The starting design was a 94-residue helical minibinder directed at Mini-ribonuclease 3 from Clostridiaceae. All complexes described here were modeled, so both the structures and the binding outcomes are predictions rather than measurements.

Target sequence: MISPLSAHAAAQINPLNLAFLGDTVWEGYVRDRLFLSLQNAPAQVLHHSCVAYVRASSQSDALEAWTNELSEEEEGILRRGRNQKPGHCPRNVLKADYRRATGFEALLGYVYLLGDALRLQHLMTLAFERIQETLGEGEAIQSPPARPAQDPSCAERNSP

Starting design: QSAKGFVRIKKAMKAMVQTLIADERAKYENGEISEADYEAAEQKYKAIGALANKYIDGKEEGKLSKEEFEDLQREFAAAMGEEALKEFLDWVNQ

Folding the sequences together gives this model.
């Protein structure tokens, strides 16, 4: 088991590598929450429910739960992750969401490496509950999407 | 089985439906399916969500007749398949 890092050492890690770790940390938490709350659910329900929490748009939305919750250091890590150039942004994902999701995951990876389990659980609980609430409220945009092959203007929304 | 259990099941079904629709939207945006195919899939998955909610609400509130439950199950099976219906019923009724 790897010993916790100092804040200085963890902050020196490439934000994309922090996000790589944070992706697993977040998904593990989501799977735990869903498994425990949805006892005996069909496997497909667990799988597709998990995707609804781990996808980039949900992680991006979850940042709202951390407004005024982060220290100056944590804000710095989040911002550094968000400012990374996307190496591979899927065509169906807004670039802004992808960048915000990278910041989300980088912060969780950072806190995980510090070994601060209570802080990590607090941040993940806030994020999970925000996403769960958003799923329950119905979405502001529920009409069919615009035809993407006909209007390439959506590519501009994927830019920083 | 409890009121809280029914709420959790409904939220999970809603999350699953949203994911399935997003997957179809991605296929449409990537040129893998037509707009008509996407719209049909979206309508199908929304209908599945609505059927699941009606079944759960009817079970919780006790307001549906035996015939109405059977009709919902047939619509569910037509949309999802018999195996998926069985898994859903086993989960909800445990």
């Amino acid at each position: 088991m790897i010993s916790p890092l100092s804040a200085h050492a963890a902050a020196q890690i490439n934000p994309l590598n922090l996000a790589f770790l944070g992706d697993t940390v977040w998904e593990g938490y989501v799977r735990d929450r869903l498994f425990l709350s949805l006892q005996n659910a069909p496997a497909q329900v667990l799988h597709h429910s998990c995707v609804a929490y781990v996808r980039a748009s949900s992680q991006s939305d979850a940042l709202e739960a951390w407004t005024n919750e982060l220290s100056e250091e944590e804000e710095g890590i989040l911002r550094r992750g968000r400012n990374q150039k996307p190496g591979h942004c899927p065509r169906n994902v807004l670039k802004a969401d992808y960048r915000r999701a990278t910041g989300f995951e980088a912060l969780l990876g950072y806190v995980y490496l510090l070994g601060d389990a209570l802080r990590l659980q607090h941040l993940m609980t806030l994020a999970f509950e925000r996403i769960q609430e958003t799923l329950g409220e119905g979405e502001a945009i529920q009409s069919p999407p615009a035809r993407p092959a006909q209007d390439p203007s959506c590519a501009e929304r994927n830019s920083p | 089985q409890s009121a809280k259990g029914f709420v959790r099941i409904k939220k999970a079904m809603k999350a699953m439906v949203q994911t399935l629709i997003a997957d179809e939207r991605a296929k449409y945006e990537n040129g893998e399916i037509s707009e008509a195919d996407y719209e049909a899939a979206e309508q199908k998955y929304k209908a599945i969500g609505a059927l699941a909610n009606k079944y759960i609400d009817g079970k919780e509130e006790g307001k549906l007749s035996k015939e109405e439950f059977e009709d919902l199950q047939r619509e569910f099976a037509a949309a999802m398949g018999e195996e998926a219906l069985k898994e859903f019923l086993d989960w909800v009724n445990q």

The binder's first helix lay along the target's helical stretch from V45 to A52 and also reached target Q132 and L135. From the binder's far end, W91 and Q94 met the target's L38 to P42 loop. Each round mutated the best design so far, called the reference, and was judged against it.

Round 1 introduced A12R in helix 1, where the alanine rested against target L38 and its backbone hydrogen-bonded to target S49. Set against the reference, the variant was predicted to be a far weaker binder. No reliable complex emerged, probably because arginine was too large for so close an approach. A12 was retained.

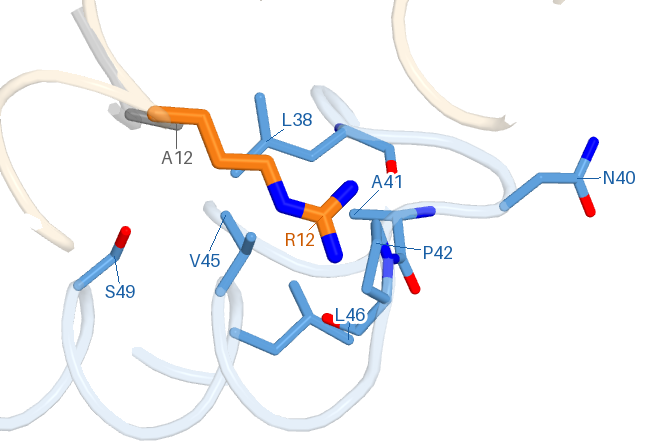
A12R overlaid on the earlier pose near target L38, V45 and S49, with the old side chain gray, the new one orange and target residues blue. Only one of the repeated predictions is pictured each time, with dashes for its possible hydrogen bonds; the text counts only contacts that most of the models share.

Round 2 combined R8Q and K14R in helix 1. R8 had touched target S37, while K14 lay against target L135 and hydrogen-bonded to the backbone of L135 and G136. The result was a predicted gain in binding. Q8 still touched S37, R14 contacted G136 and formed a salt bridge with target E139, and binder Q18 picked up packing and a hydrogen bond at L135. Arginine's reach toward the acidic residue may have helped, although neither mutation was tested alone. This variant became the reference.

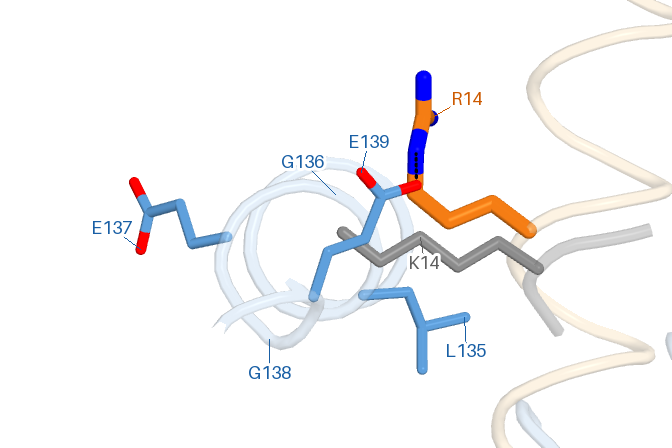
K14R beside target L135, G136 and E139.

Round 3 paired E29P, at a helix 1 residue that grazed target N92, with I33L, in a loop without lasting target contact. With these mutations, modeled binding went down. The contacts hardly changed, but proline lacks a backbone hydrogen-bond donor and may have strained the helix. Neither was kept.

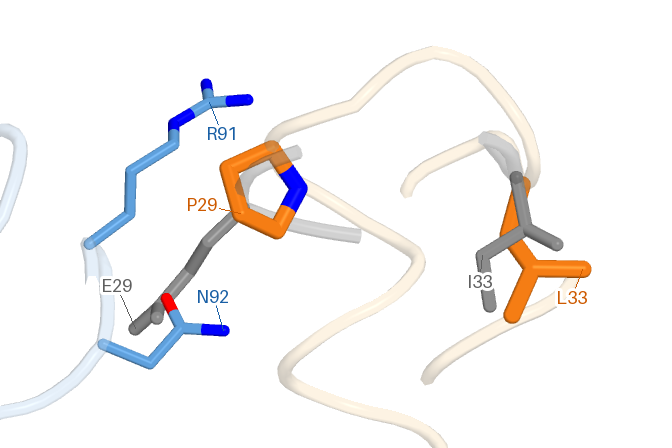
E29P and I33L near target R91 and N92, with the old binder overlaid on the new pose.

Round 4 introduced W91Y in helix 4. The tryptophan had spread across target L38, N40, A41, P42 and V45 and hydrogen-bonded to the backbone of Q39. In the models, the mutation appeared to compromise binding severely, and the binder had no well-defined placement. Tyrosine presumably could not reproduce the indole's breadth and hydrogen-bond geometry, and W91 stayed.

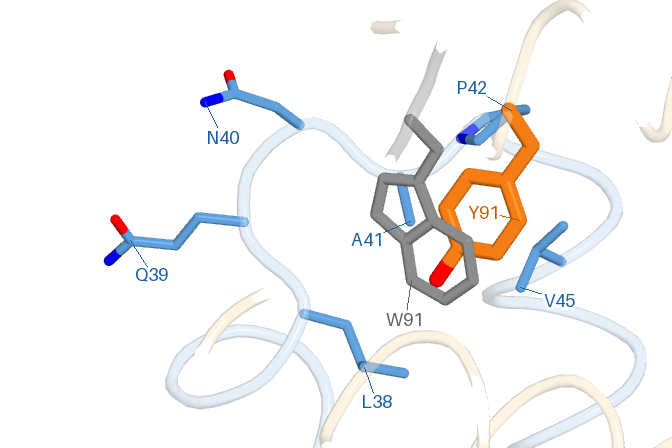
W91Y against target L38 to P42 and V45.

Round 5 introduced K11L, at a helix 1 lysine that leaned on target Q132. With leucine in place, predicted binding rose. L11 still met Q132, but the pose shifted and binder Q18 lost its hold on target L135. A compact, uncharged, helix-favoring side chain may have suited this spot, though the contacts alone did not explain the gain. K11L was carried forward.

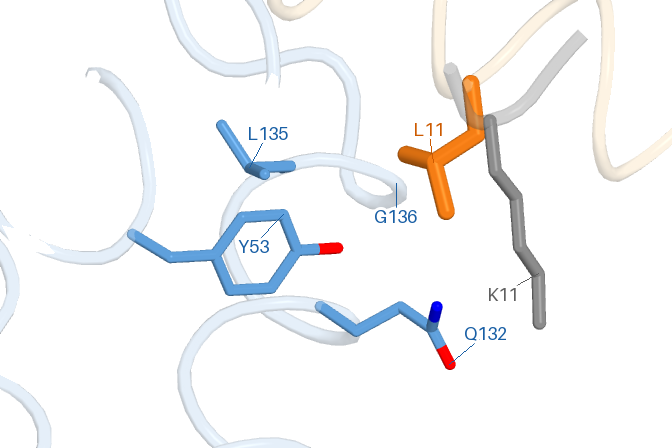
K11L near target Y53, Q132 and L135.

Round 6 combined M13L, A26S and W91L. M13 had brushed target V45, A26 had rested on target N92, and W91 had covered the target's L38 to P42 loop. The variant was a far weaker predicted binder than the reference and yielded no convincing complex. Losing the indole was a likely cause, given round 4, but the other mutations could have contributed. All were discarded.

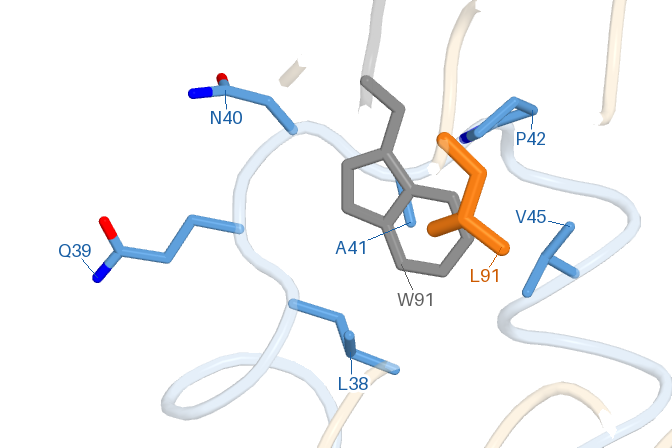
W91L against target L38 to P42 and V45.

Round 7 made A12E, A15T and A22V in helix 1. A12 had sat against target L38 and S49, A15 against S49, and A22 had no persistent contact. The result was a large loss in computed binding, with the binder's position left uncertain. Larger side chains probably crowded the approach to S49, and the reference stood.

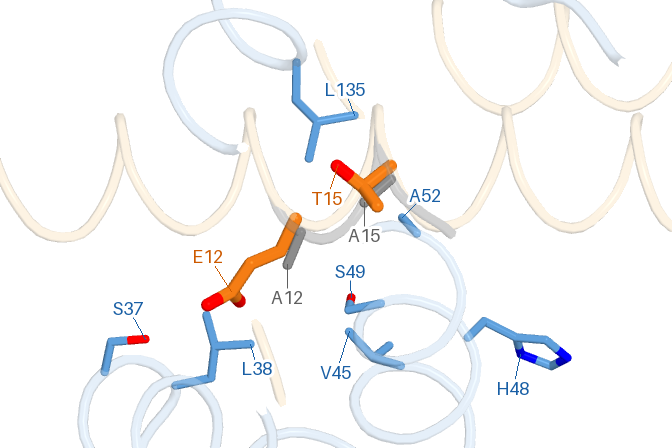
A12E and A15T overlaid on the earlier pose near target L38, S49 and A52.

Round 8 combined Q8S, L11K and W91F, at residues touching target S37, Q132 and the L38 to P42 loop, respectively. With these changes, predicted binding dropped steeply, and no trustworthy arrangement was found. Undoing K11L and removing the indole could both have hurt. The set was dropped.

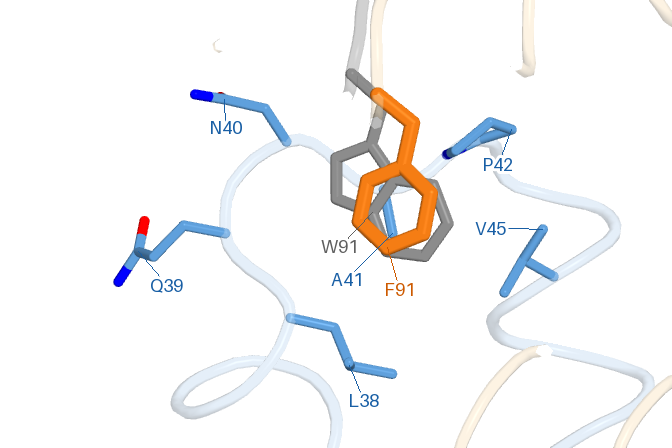
W91F overlaid on the earlier pose at target L38 to P42 and V45.

Round 9 paired L20F and R25S in helix 1, where L20 lay against target H48 and R25 only skimmed target P144. The pair appeared to weaken modeled binding greatly and gave no dependable pose. A rigid ring may have fitted poorly beside H48, although the serine could not be excluded as a cause. Neither was adopted.

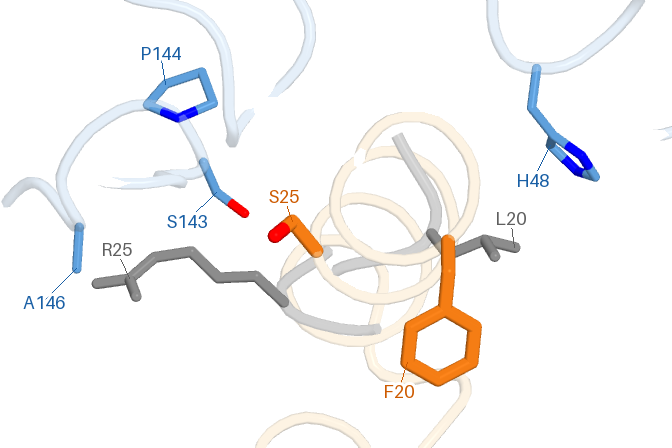
L20F and R25S overlaid on the earlier pose near target H48 and P144.

Round 10 made A12S, E29K and N30I in helix 1. A12 had contacted target L38 and S49, while E29 and N30 lightly touched target N92 and R91, respectively. Predicted binding fell sharply. S12 kept the alanine's contacts, K29 lost touch with the target, and I30 settled against R91. These contacts did not explain so large a loss, though a lysine near R91 might have been repelled. The reference was unchanged.

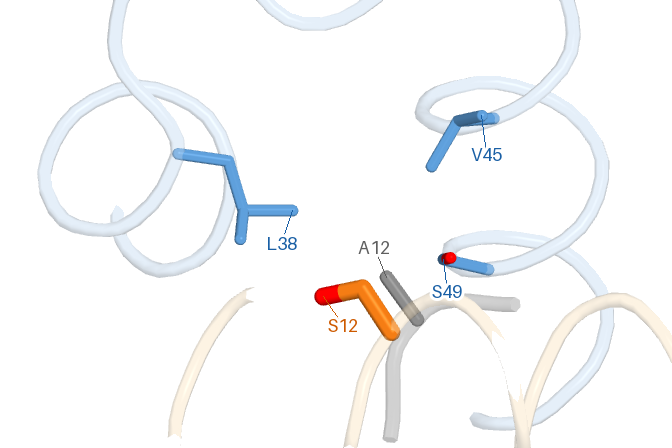
A12S beside target L38, V45 and S49.

Round 11 introduced D71E, at a helix 3 position with no stable target contact. The variant was predicted to bind about as well as the reference. The pose moved, but E71 likewise found no partner, as might be expected of a conservative change outside the interface. D71 was retained.

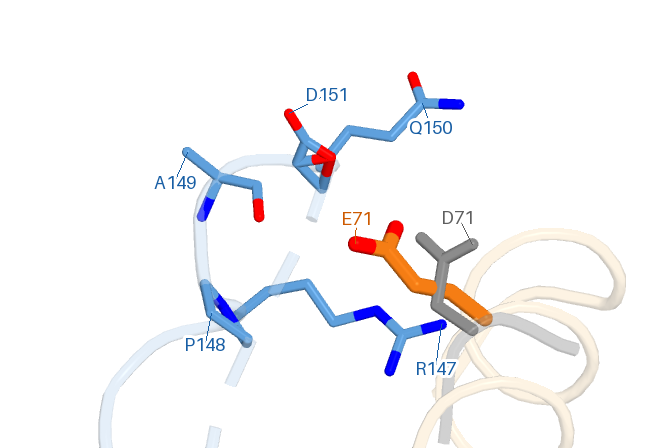
D71E with target R147 to D151, the old binder overlaid on the new pose.

Round 12 combined L11I, L20P and R25Y, at residues that met target Q132, met H48 and grazed P144, respectively. The result was a large predicted loss of binding, without a credible complex. Proline within the main contact helix was the likeliest culprit, but its effect was not isolated. None was kept.

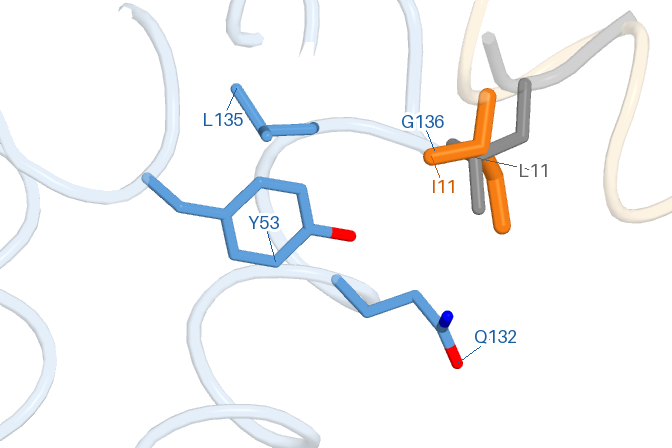
L11I near target Y53, Q132 and L135.

Round 13 made Q18K, E42T and N53D. Q18, in helix 1, had only glancing contact with target R55 and L135, and the other two, in helix 2, had no steady partners. With these mutations, predicted binding went up. K18 lay against L135 and hydrogen-bonded to the backbone of target E137, the pose shifted, and binder T19 gained a hydrogen bond to the backbone of target A52. Lysine's hydrocarbon stem and terminal amine plausibly suited this site, but the credit belonged to the set, which became the reference.

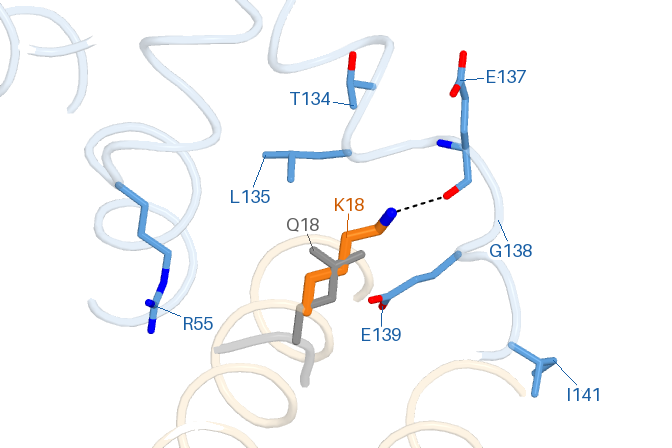
Q18K near target R55, L135 and E137.

Round 14 paired G58A in helix 2 with D71E in helix 3, neither residue having regular contact with the target. In the models the pair appeared roughly neutral for binding. Both positions remained outside the interface, which probably explained the outcome, and the reference stood.

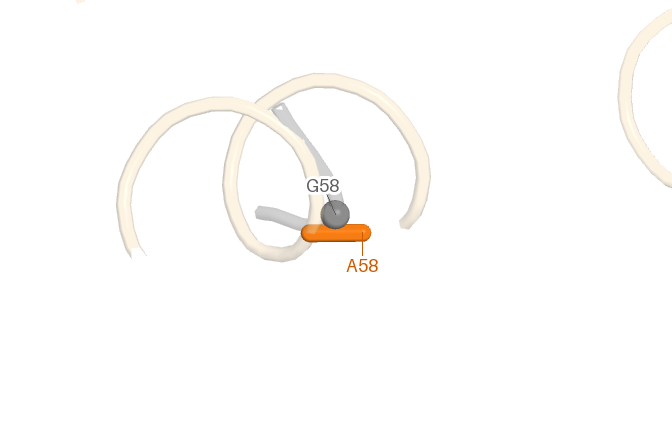
G58A, with no target residue close enough to be drawn.

Round 15 paired R14Y and A15S in helix 1. R14 had touched target G136 and hydrogen-bonded to its backbone, while A15 rested on target S49. With both in place, computed binding fell a long way, and the binder's placement was unresolved. Tyrosine may have been a poor substitute for a flexible cation, or the added hydroxyl at 15 may have disturbed a snug contact. Both were rejected.

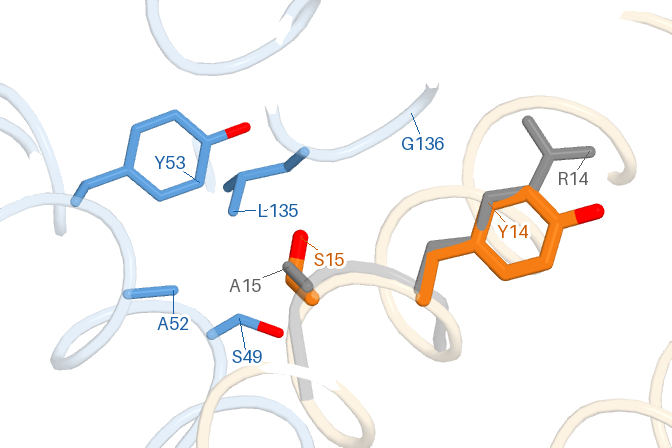
R14Y and A15S near target S49, L135 and G136.

Round 16 combined Q8D, E29F and W91F. Q8 had touched target S37, E29 now hydrogen-bonded to target R91 and N92 and lay against P145, and W91 covered the target's L38 to P42 loop. The variant was predicted to be a far weaker binder than the reference. D8 still met S37, and F29 traded the hydrogen bonds for packing on R91, N92, P145, R147 and P148. F91 retained much of the hydrophobic contact but lost Q39 and N40, and binder Q94 also loosened its hold on those residues. The new packing apparently could not offset the lost polar contacts, and the set was discarded.

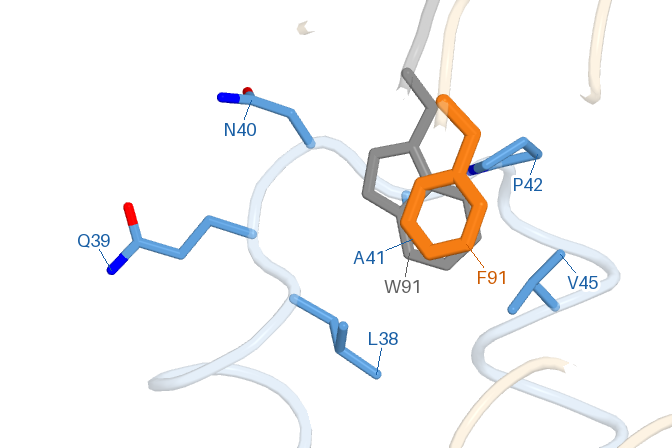
W91F against target L38 to P42 and V45.

The best design was therefore the round 13 variant, carrying R8Q, K11L, K14R, Q18K, E42T and N53D. Its interface was modeled with confidence, and its predicted binding was far better than that of the starting design.

Final design: QSAKGFVQIKLAMRAMVKTLIADERAKYENGEISEADYEAATQKYKAIGALADKYIDGKEEGKLSKEEFEDLQREFAAAMGEEALKEFLDWVNQ

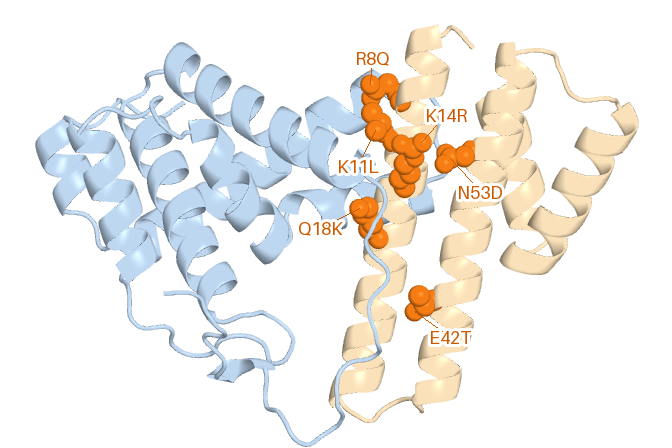
The whole final complex, with the target pale blue, the binder pale orange and side chains that differ from the start as orange spheres.

For this target, the predictions favored a continuous first helix with alanines at binder positions 12 and 15 facing target S49, and with M16, T19 and L20 gathered around target H48. They favored leucine over lysine at 11, beside target Q132. The best design also placed long basic side chains at 14 and 18, reaching the target backbone at G136 and E137, and polar E29 and N30 at target N92, although none was tested singly. At the target's L38 to P42 loop, the models favored tryptophan at 91, supported by Q94, since every variant lacking it fared far worse. The changes to avoid were replacing that tryptophan, adding bulk at 12 and, on less direct evidence, altering A15 or L20 or putting proline into helix 1.